# Side-chain swaps in a nanobody against an ArsC family reductase

The target, an ArsC family reductase: MSDPAVLFGIRSCDTVRKARRWLDQRGVAYRYHDLRDDGVEPADLTAWCEALGWEALLNRRSTTWRGLTDTQRAAAGDAEGACALLRTHPTLLRRPLLAVDGRYWAGFDEAAYRSLLGQS

The starting nanobody: QVQLQESGGGLVQAGGSLRLSCKASGIPVSRNPMTWYRQAPGKERELVALINAPGSTITVDSVKGRFTISRDNVQNTVYLEMNNLKPEDTAVYYCNARDGYHDAQYWGQGTQVTVSS

Co-folded model of the target and the binder:
């Protein structure tokens, strides 16, 4: 028996709301994990960085990124520094992030969601 | 300017093999997720396989064990090796690149794969 899908996001994010609506409309069993309210586990960040690459996880277009100091942004020049920054600034994570049986997808894409979740 | 150019499609008998290529320019395949999608007539586009920047891959259940995604970072090209082809694999296959830095996606023109019984 496989574990249910997990959707990681921030409750106020429009793209996260869109993904949740899509999942709910299709009756997909999933657990929602709020990155701000529930935090970010170090083990999850490690798994995401190893699977997706830190460059795919870091949302440089967010207002959080633009509000960082130059020193903070410079520290995010490699996997170690980026992961450390993401741990303390979860709003820098590209969201939503879908986890299905150890497979990960950053962002919301209906075709990807259909394929990864076994929907038609 | 980013361009993706698919090739390698064609007509093949069931049980046969094809290798699709996606030559990318303007975007490095080594740093951006690359994905193969397909769309059969009258059906919605679906994800087939992807390769992430670190090299990890995902292949969907319907083609698992038959299709393999790979890449050549020097040639900046992504491949889809398709074995034991079935008539239900008949579709237009599209290459897709996701550039997270610019919040953009790019699509190729597609290449037709037709599998006869």

Residues are numbered sequentially along each chain, not by an antibody scheme. Nothing here is measured in a lab: every structure and every effect is a computed prediction.

The site centers on a target strand, Arg103 to Ala106, and its neighboring helices. The binder's Leu47, Leu50 and Arg98 gather around target Trp105, while its framework covers the helix bearing target Arg114 and Ser115. Among the binding loops, CDR1 pairs with target Glu55, CDR2 meets a helix end at target Ala51 to Gly53, and CDR3 reaches target Arg60, Arg61 and Arg94.

Each mutant is built on the best design so far, initially the starting nanobody.

## The binding loops and their margins

The first mutant has leucine in place of the binder's Ala53, in CDR2. Compared with the best design so far, it shows a large loss of predicted affinity. Alanine only grazes target Leu52, and with leucine no reliable bound arrangement emerges. A light contact need not mean spare room, and the larger side chain may crowd the helix end.

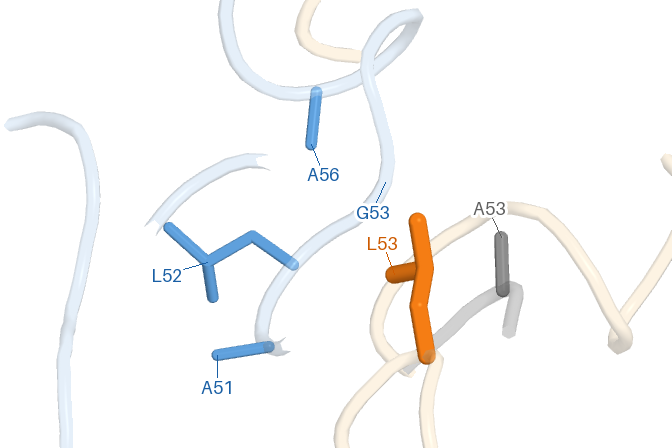
Leucine (orange) in place of binder Ala53 (gray), with target Ala51, Leu52, Gly53 and Ala56 in blue. These views use one predicted model apiece and draw its polar contacts as dashes; the text counts only contacts that most of the models share.

The binder with tyrosine in place of Gln105, in CDR3, is predicted to underperform the best design so far. Glutamine has no lasting contact with the target, yet the mutant cannot be placed with confidence. The contacts do not explain this loss.

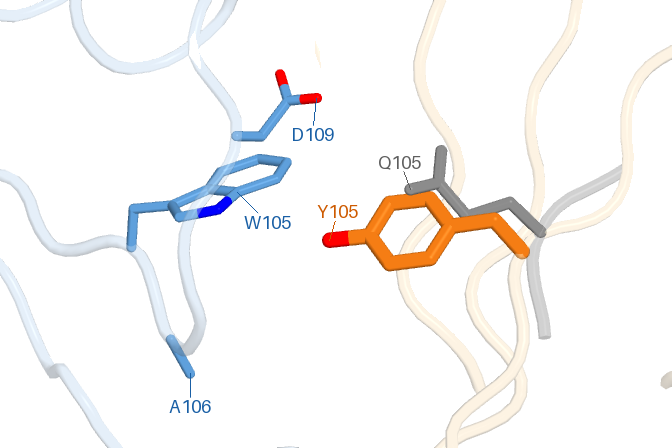
Tyrosine in place of binder Gln105, with target Trp105, Ala106 and Asp109.

Once it has phenylalanine in place of Pro54 and tryptophan in place of Tyr101, the binder is expected to grip far more loosely than the best design so far. The CDR2 proline rests against target Leu52 and Gly53, and the CDR3 tyrosine against target Arg60. With both enlarged, the binding position is uncertain. Either bulky ring could be responsible.

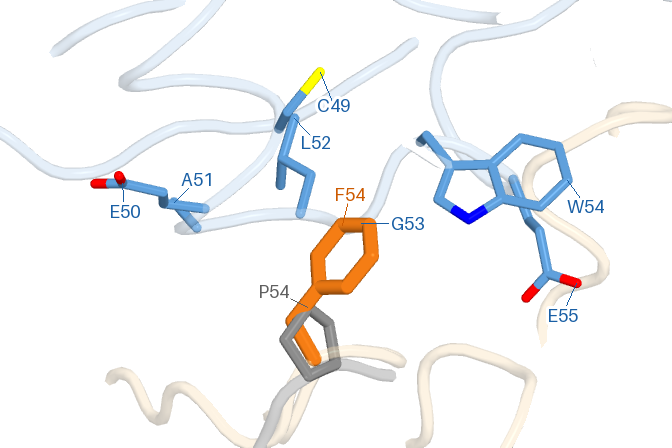
Phenylalanine in place of binder Pro54, overlaid on the earlier design's pose, with target Cys49 through Glu55.

Leucine in place of the binder's Gln105 is computed to be unfavorable relative to the best design so far. This swap trades a polar amide for a hydrophobic branch and leaves the complex poorly defined. As with tyrosine, there is no lost glutamine contact to blame.

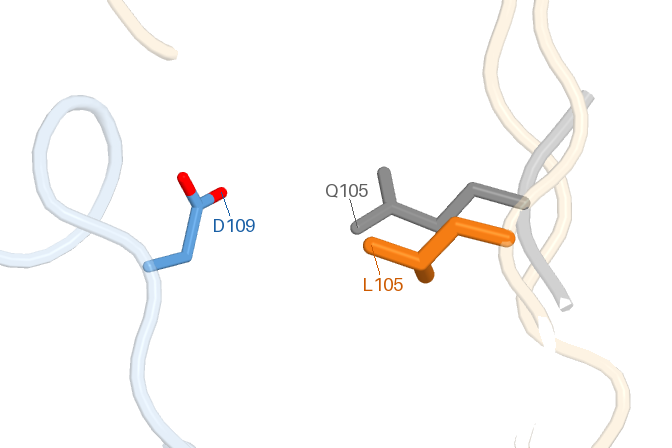
Leucine in place of binder Gln105, with target Asp109.

Arginine in place of the binder's Thr35, in CDR1, seems to diminish predicted affinity sharply. Threonine just brushes target Trp105, and the mutant finds no convincing fit. Other binder side chains already surround that tryptophan, so a long, charged addition probably has nowhere to go.

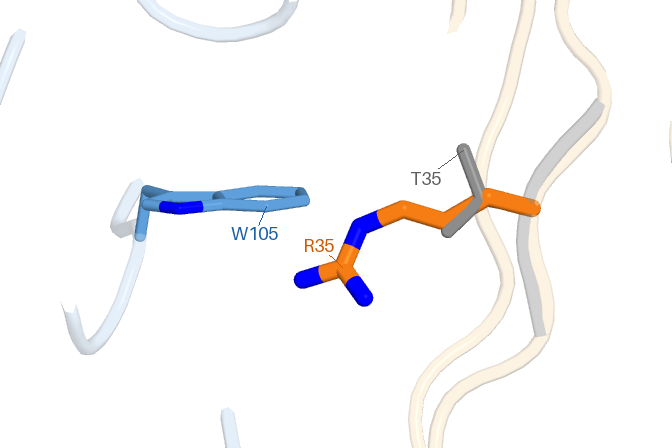
Arginine in place of binder Thr35, overlaid on the earlier design's pose, with target Trp105.

Compared with the best design so far, the binder carrying glutamine in place of Pro54 shows a large loss of modelled affinity. Proline's contacts with target Leu52 and Gly53 give way to an unsettled complex. Its compact ring both restrains the loop and offers a nonpolar surface, and flexible, polar glutamine probably does neither job well.

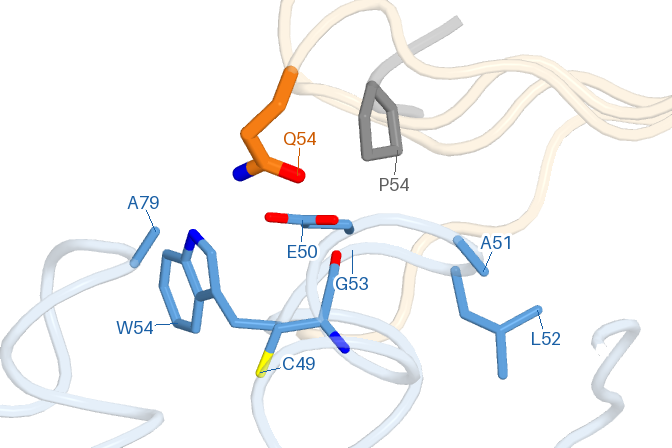
Glutamine in place of binder Pro54, with target Cys49 through Trp54 and Ala79.

The binder with aspartate in place of Tyr101 is predicted to fall far short of the best design so far. An acid might look like a natural partner for target Arg60, but no dependable complex results. Tyrosine lies against that arginine, and aspartate may be too short to replace the contact. A negative charge may also suit the wider surroundings poorly.

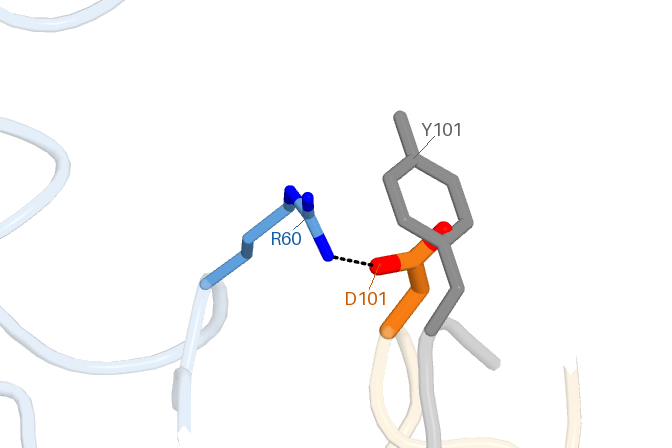
Aspartate in place of binder Tyr101, with target Arg60.

With isoleucine in place of Ser56, in CDR2, the binder is expected to hold the target much more loosely than the best design so far does. Serine hydrogen-bonds to the backbone of target Ala51, whereas the mutant has no clear seat on the target. Helix ends often expose backbone groups that need polar partners, so losing the hydroxyl is a plausible cause.

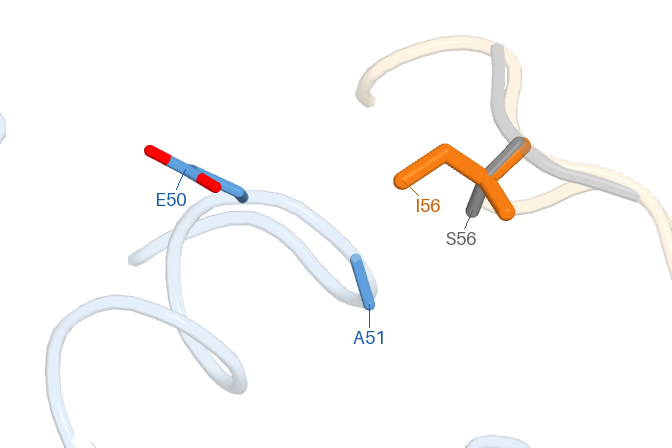
Isoleucine in place of binder Ser56, overlaid on the earlier design's pose, with target Glu50 and Ala51.

Histidine in place of the binder's Gln105 is strongly unfavorable for predicted binding. A polar ring gives no more trustworthy a complex than tyrosine or leucine does, and the contacts again offer no reason. The starting nanobody remains the best design so far.

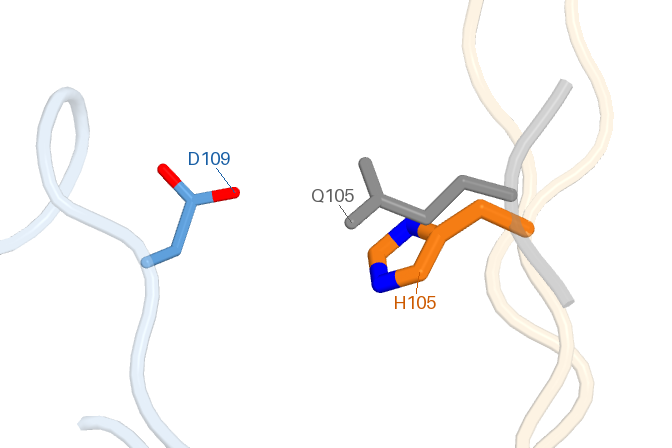
Histidine in place of binder Gln105, with target Asp109.

## The helix end and the CDR3 edge

Threonine in place of the binder's Ser56, together with alanine in place of its Gly100, seems to enhance predicted affinity greatly. Threonine keeps the hydrogen bond to the backbone of target Ala51 and, with its extra methyl group, also presses against that residue. In CDR3, glycine's backbone hydrogen bond to target Arg94 gives way to alanine's contact with target Ala56. Binder Asp103 also gains a salt bridge to target Arg61.

Each added methyl may fill a small gap, and alanine may steady the loop, but neither swap can take the credit alone. Both are carried forward.

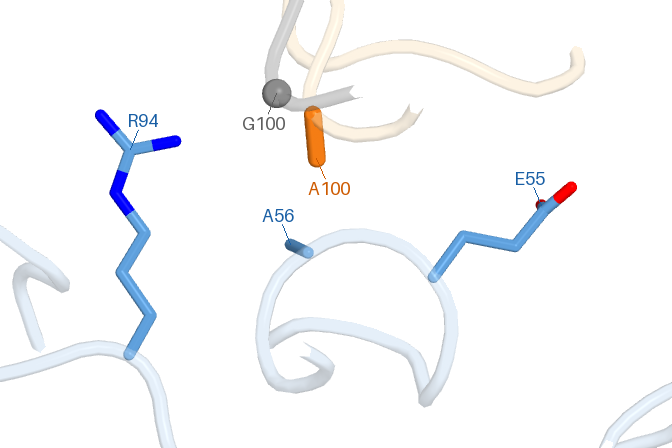
Alanine in place of binder Gly100, with target Glu55, Ala56 and Arg94.

Against this new best design so far, the binder carrying alanine in place of Pro54 and serine in place of Thr56 shows a steep drop in computed affinity. Both swaps remove carbon from side chains that touch target Ala51 to Gly53, and the binder's placement becomes doubtful. Thinner packing or a looser loop could be the cause, though the two swaps cannot be separated.

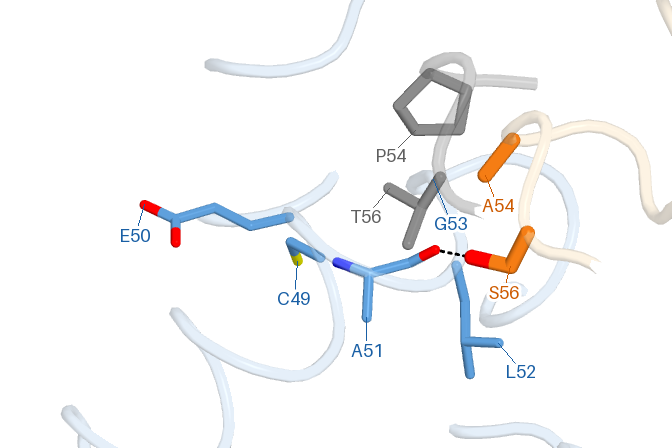
Alanine and serine in place of binder Pro54 and Thr56, with target Cys49 through Gly53.

The binder with tyrosine in place of Gln105, now alongside Thr56 and Ala100, is predicted to trail the best design so far by a wide margin. Glutamine still lacks a steady partner, and the mutant again lacks a credible fit. Gains elsewhere do not make this swap tolerable.

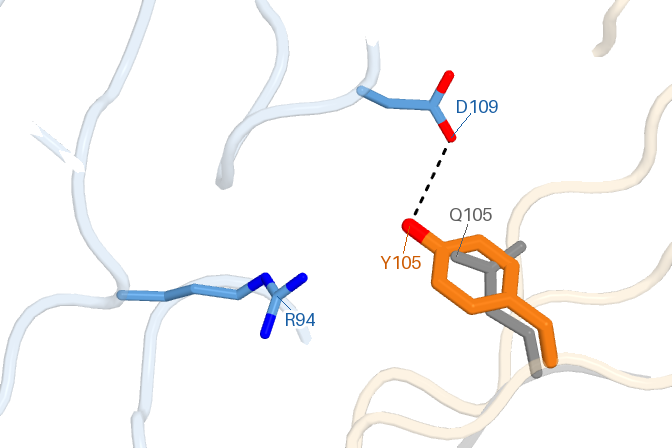
Tyrosine in place of binder Gln105, with target Arg94 and Asp109.

## The central strand and its charged surroundings

Once it has glutamine in place of Ile58, in CDR2, the binder is expected to grip about as tightly as the best design so far. Glutamine preserves isoleucine's contact with target Arg103 and adds a hydrogen bond to the backbone of target Tyr104. However, binder Ala100 loses touch with target Ala56, and binder His102 loses a backbone hydrogen bond to target Arg61. These changes may cancel out, and isoleucine stays.

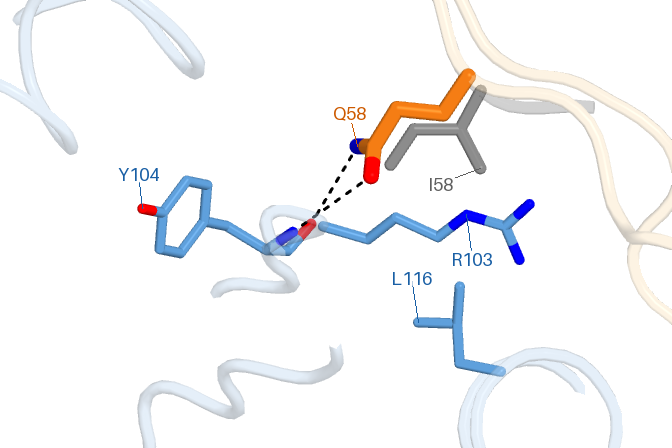
Glutamine in place of binder Ile58, with target Arg103, Tyr104 and Leu116.

Asparagine in place of the binder's Thr56 is computed to be highly unfavorable beside the best design so far. Threonine both touches target Ala51 and bonds to its backbone, while asparagine yields no well-defined complex. An amide can also form hydrogen bonds, so polarity alone appears insufficient. Taken with the isoleucine mutant, this suggests a need for a hydroxyl on a short side chain.

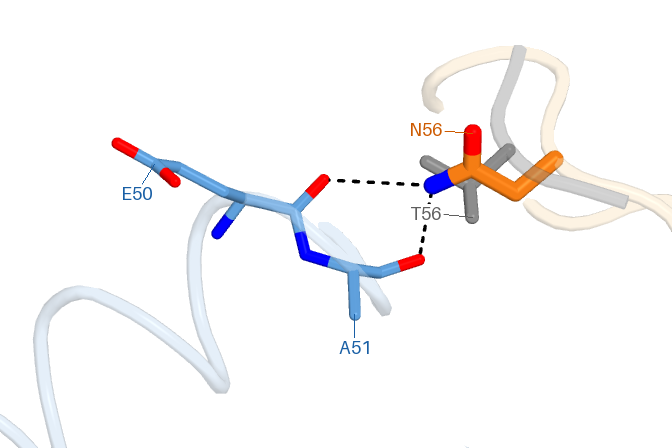
Asparagine in place of binder Thr56, with target Glu50 and Ala51.

Arginine in place of the binder's Tyr101 seems to raise predicted affinity above that of the best design so far. Like tyrosine, it lies against target Arg60, and it adds a salt bridge to target Glu55. That pairing may outweigh both the closeness of two positive charges and the loss of binder Arg98's hydrogen bond to the backbone of target Ala106. An acidic neighbor would also help explain aspartate's poor showing here. Arginine is carried forward.

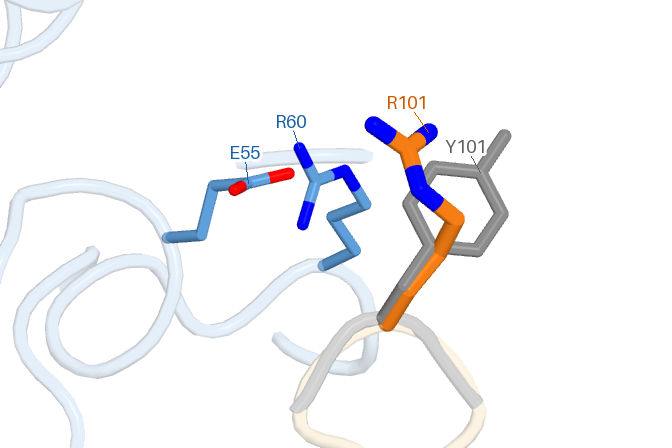
Arginine in place of binder Tyr101, with target Glu55 and Arg60.

Compared with the best design so far, the binder carrying leucine in place of Ile58 shows a large loss of predicted affinity. Leucine still meets target Arg103 and even reaches target Leu116, while binder Glu44 comes near the similarly charged target Glu110. That repulsion may contribute, but the contacts do not account for so large a drop. Isoleucine is retained.

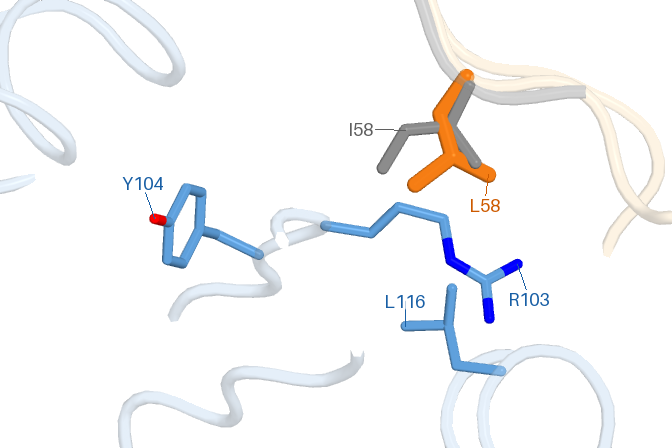
Leucine in place of binder Ile58, with target Arg103, Tyr104 and Leu116.

The binder with tyrosine in place of Asn52, in CDR2, is predicted to outbind the best design so far. Asparagine touches target Leu52 and hydrogen-bonds to the backbone of target Ala51. Tyrosine rests against both residues and bonds instead to the backbone of target Tyr104. Its ring probably covers the nonpolar helix end while its hydroxyl reaches across to the strand. This swap is kept.

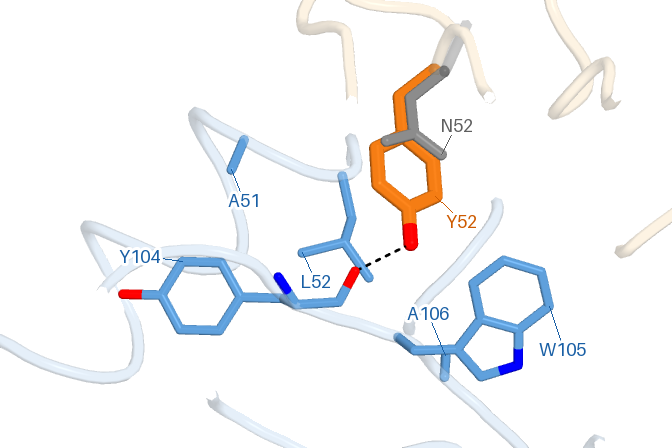
Tyrosine in place of binder Asn52, with target Ala51, Leu52 and Tyr104 through Ala106.

## The whole interface

The best design overall: QVQLQESGGGLVQAGGSLRLSCKASGIPVSRNPMTWYRQAPGKERELVALIYAPGTTITVDSVKGRFTISRDNVQNTVYLEMNNLKPEDTAVYYCNARDARHDAQYWGQGTQVTVSS

It carries Tyr52, Thr56, Ala100 and Arg101, and is predicted to bind far better than the starting nanobody, with a confidently modelled interface. Some contacts shift along the way. Here binder Ala100 makes the backbone hydrogen bond to target Arg94 instead of touching target Ala56, and binder Arg101 lacks its salt bridge to target Glu55, so explanations based on those contacts remain tentative.

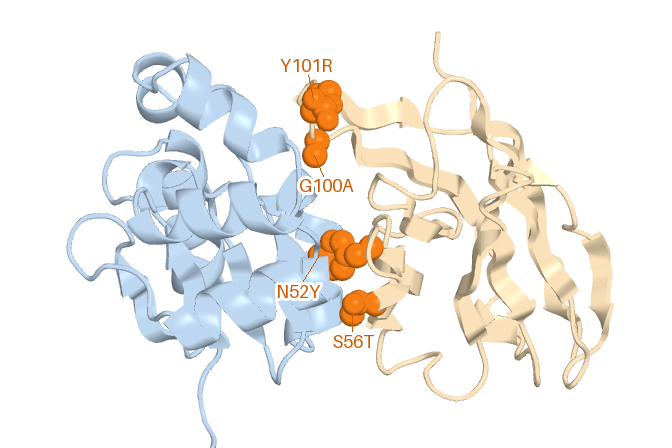
The final complex, with the target pale blue, the binder pale orange and side chains that differ from the start as orange spheres.

The predictions favor a binder that surrounds target Trp105 with Leu47, Leu50 and Arg98. Around that core, binder Arg31, Glu44 and Asp61 form salt bridges with target Glu55, Arg114 and Arg103, respectively. Binder Tyr37 and Arg98 engage target Asp109, and binder Asp103 pairs with target Arg61 and Arg94. No mutant tests these binder positions.

At the helix end, the favored binder has tyrosine at 52, proline at 54 and a short, hydroxyl-bearing side chain at 56, best as threonine paired with alanine at 100. At binder position 101, the predictions prefer long, positive arginine to tyrosine and strongly disfavor aspartate. Position 58 accepts isoleucine or glutamine but not leucine. They also argue against bulky replacements for the binder's Thr35 and Ala53, and for keeping its Gln105: a residue with little or no target contact is not necessarily free to change.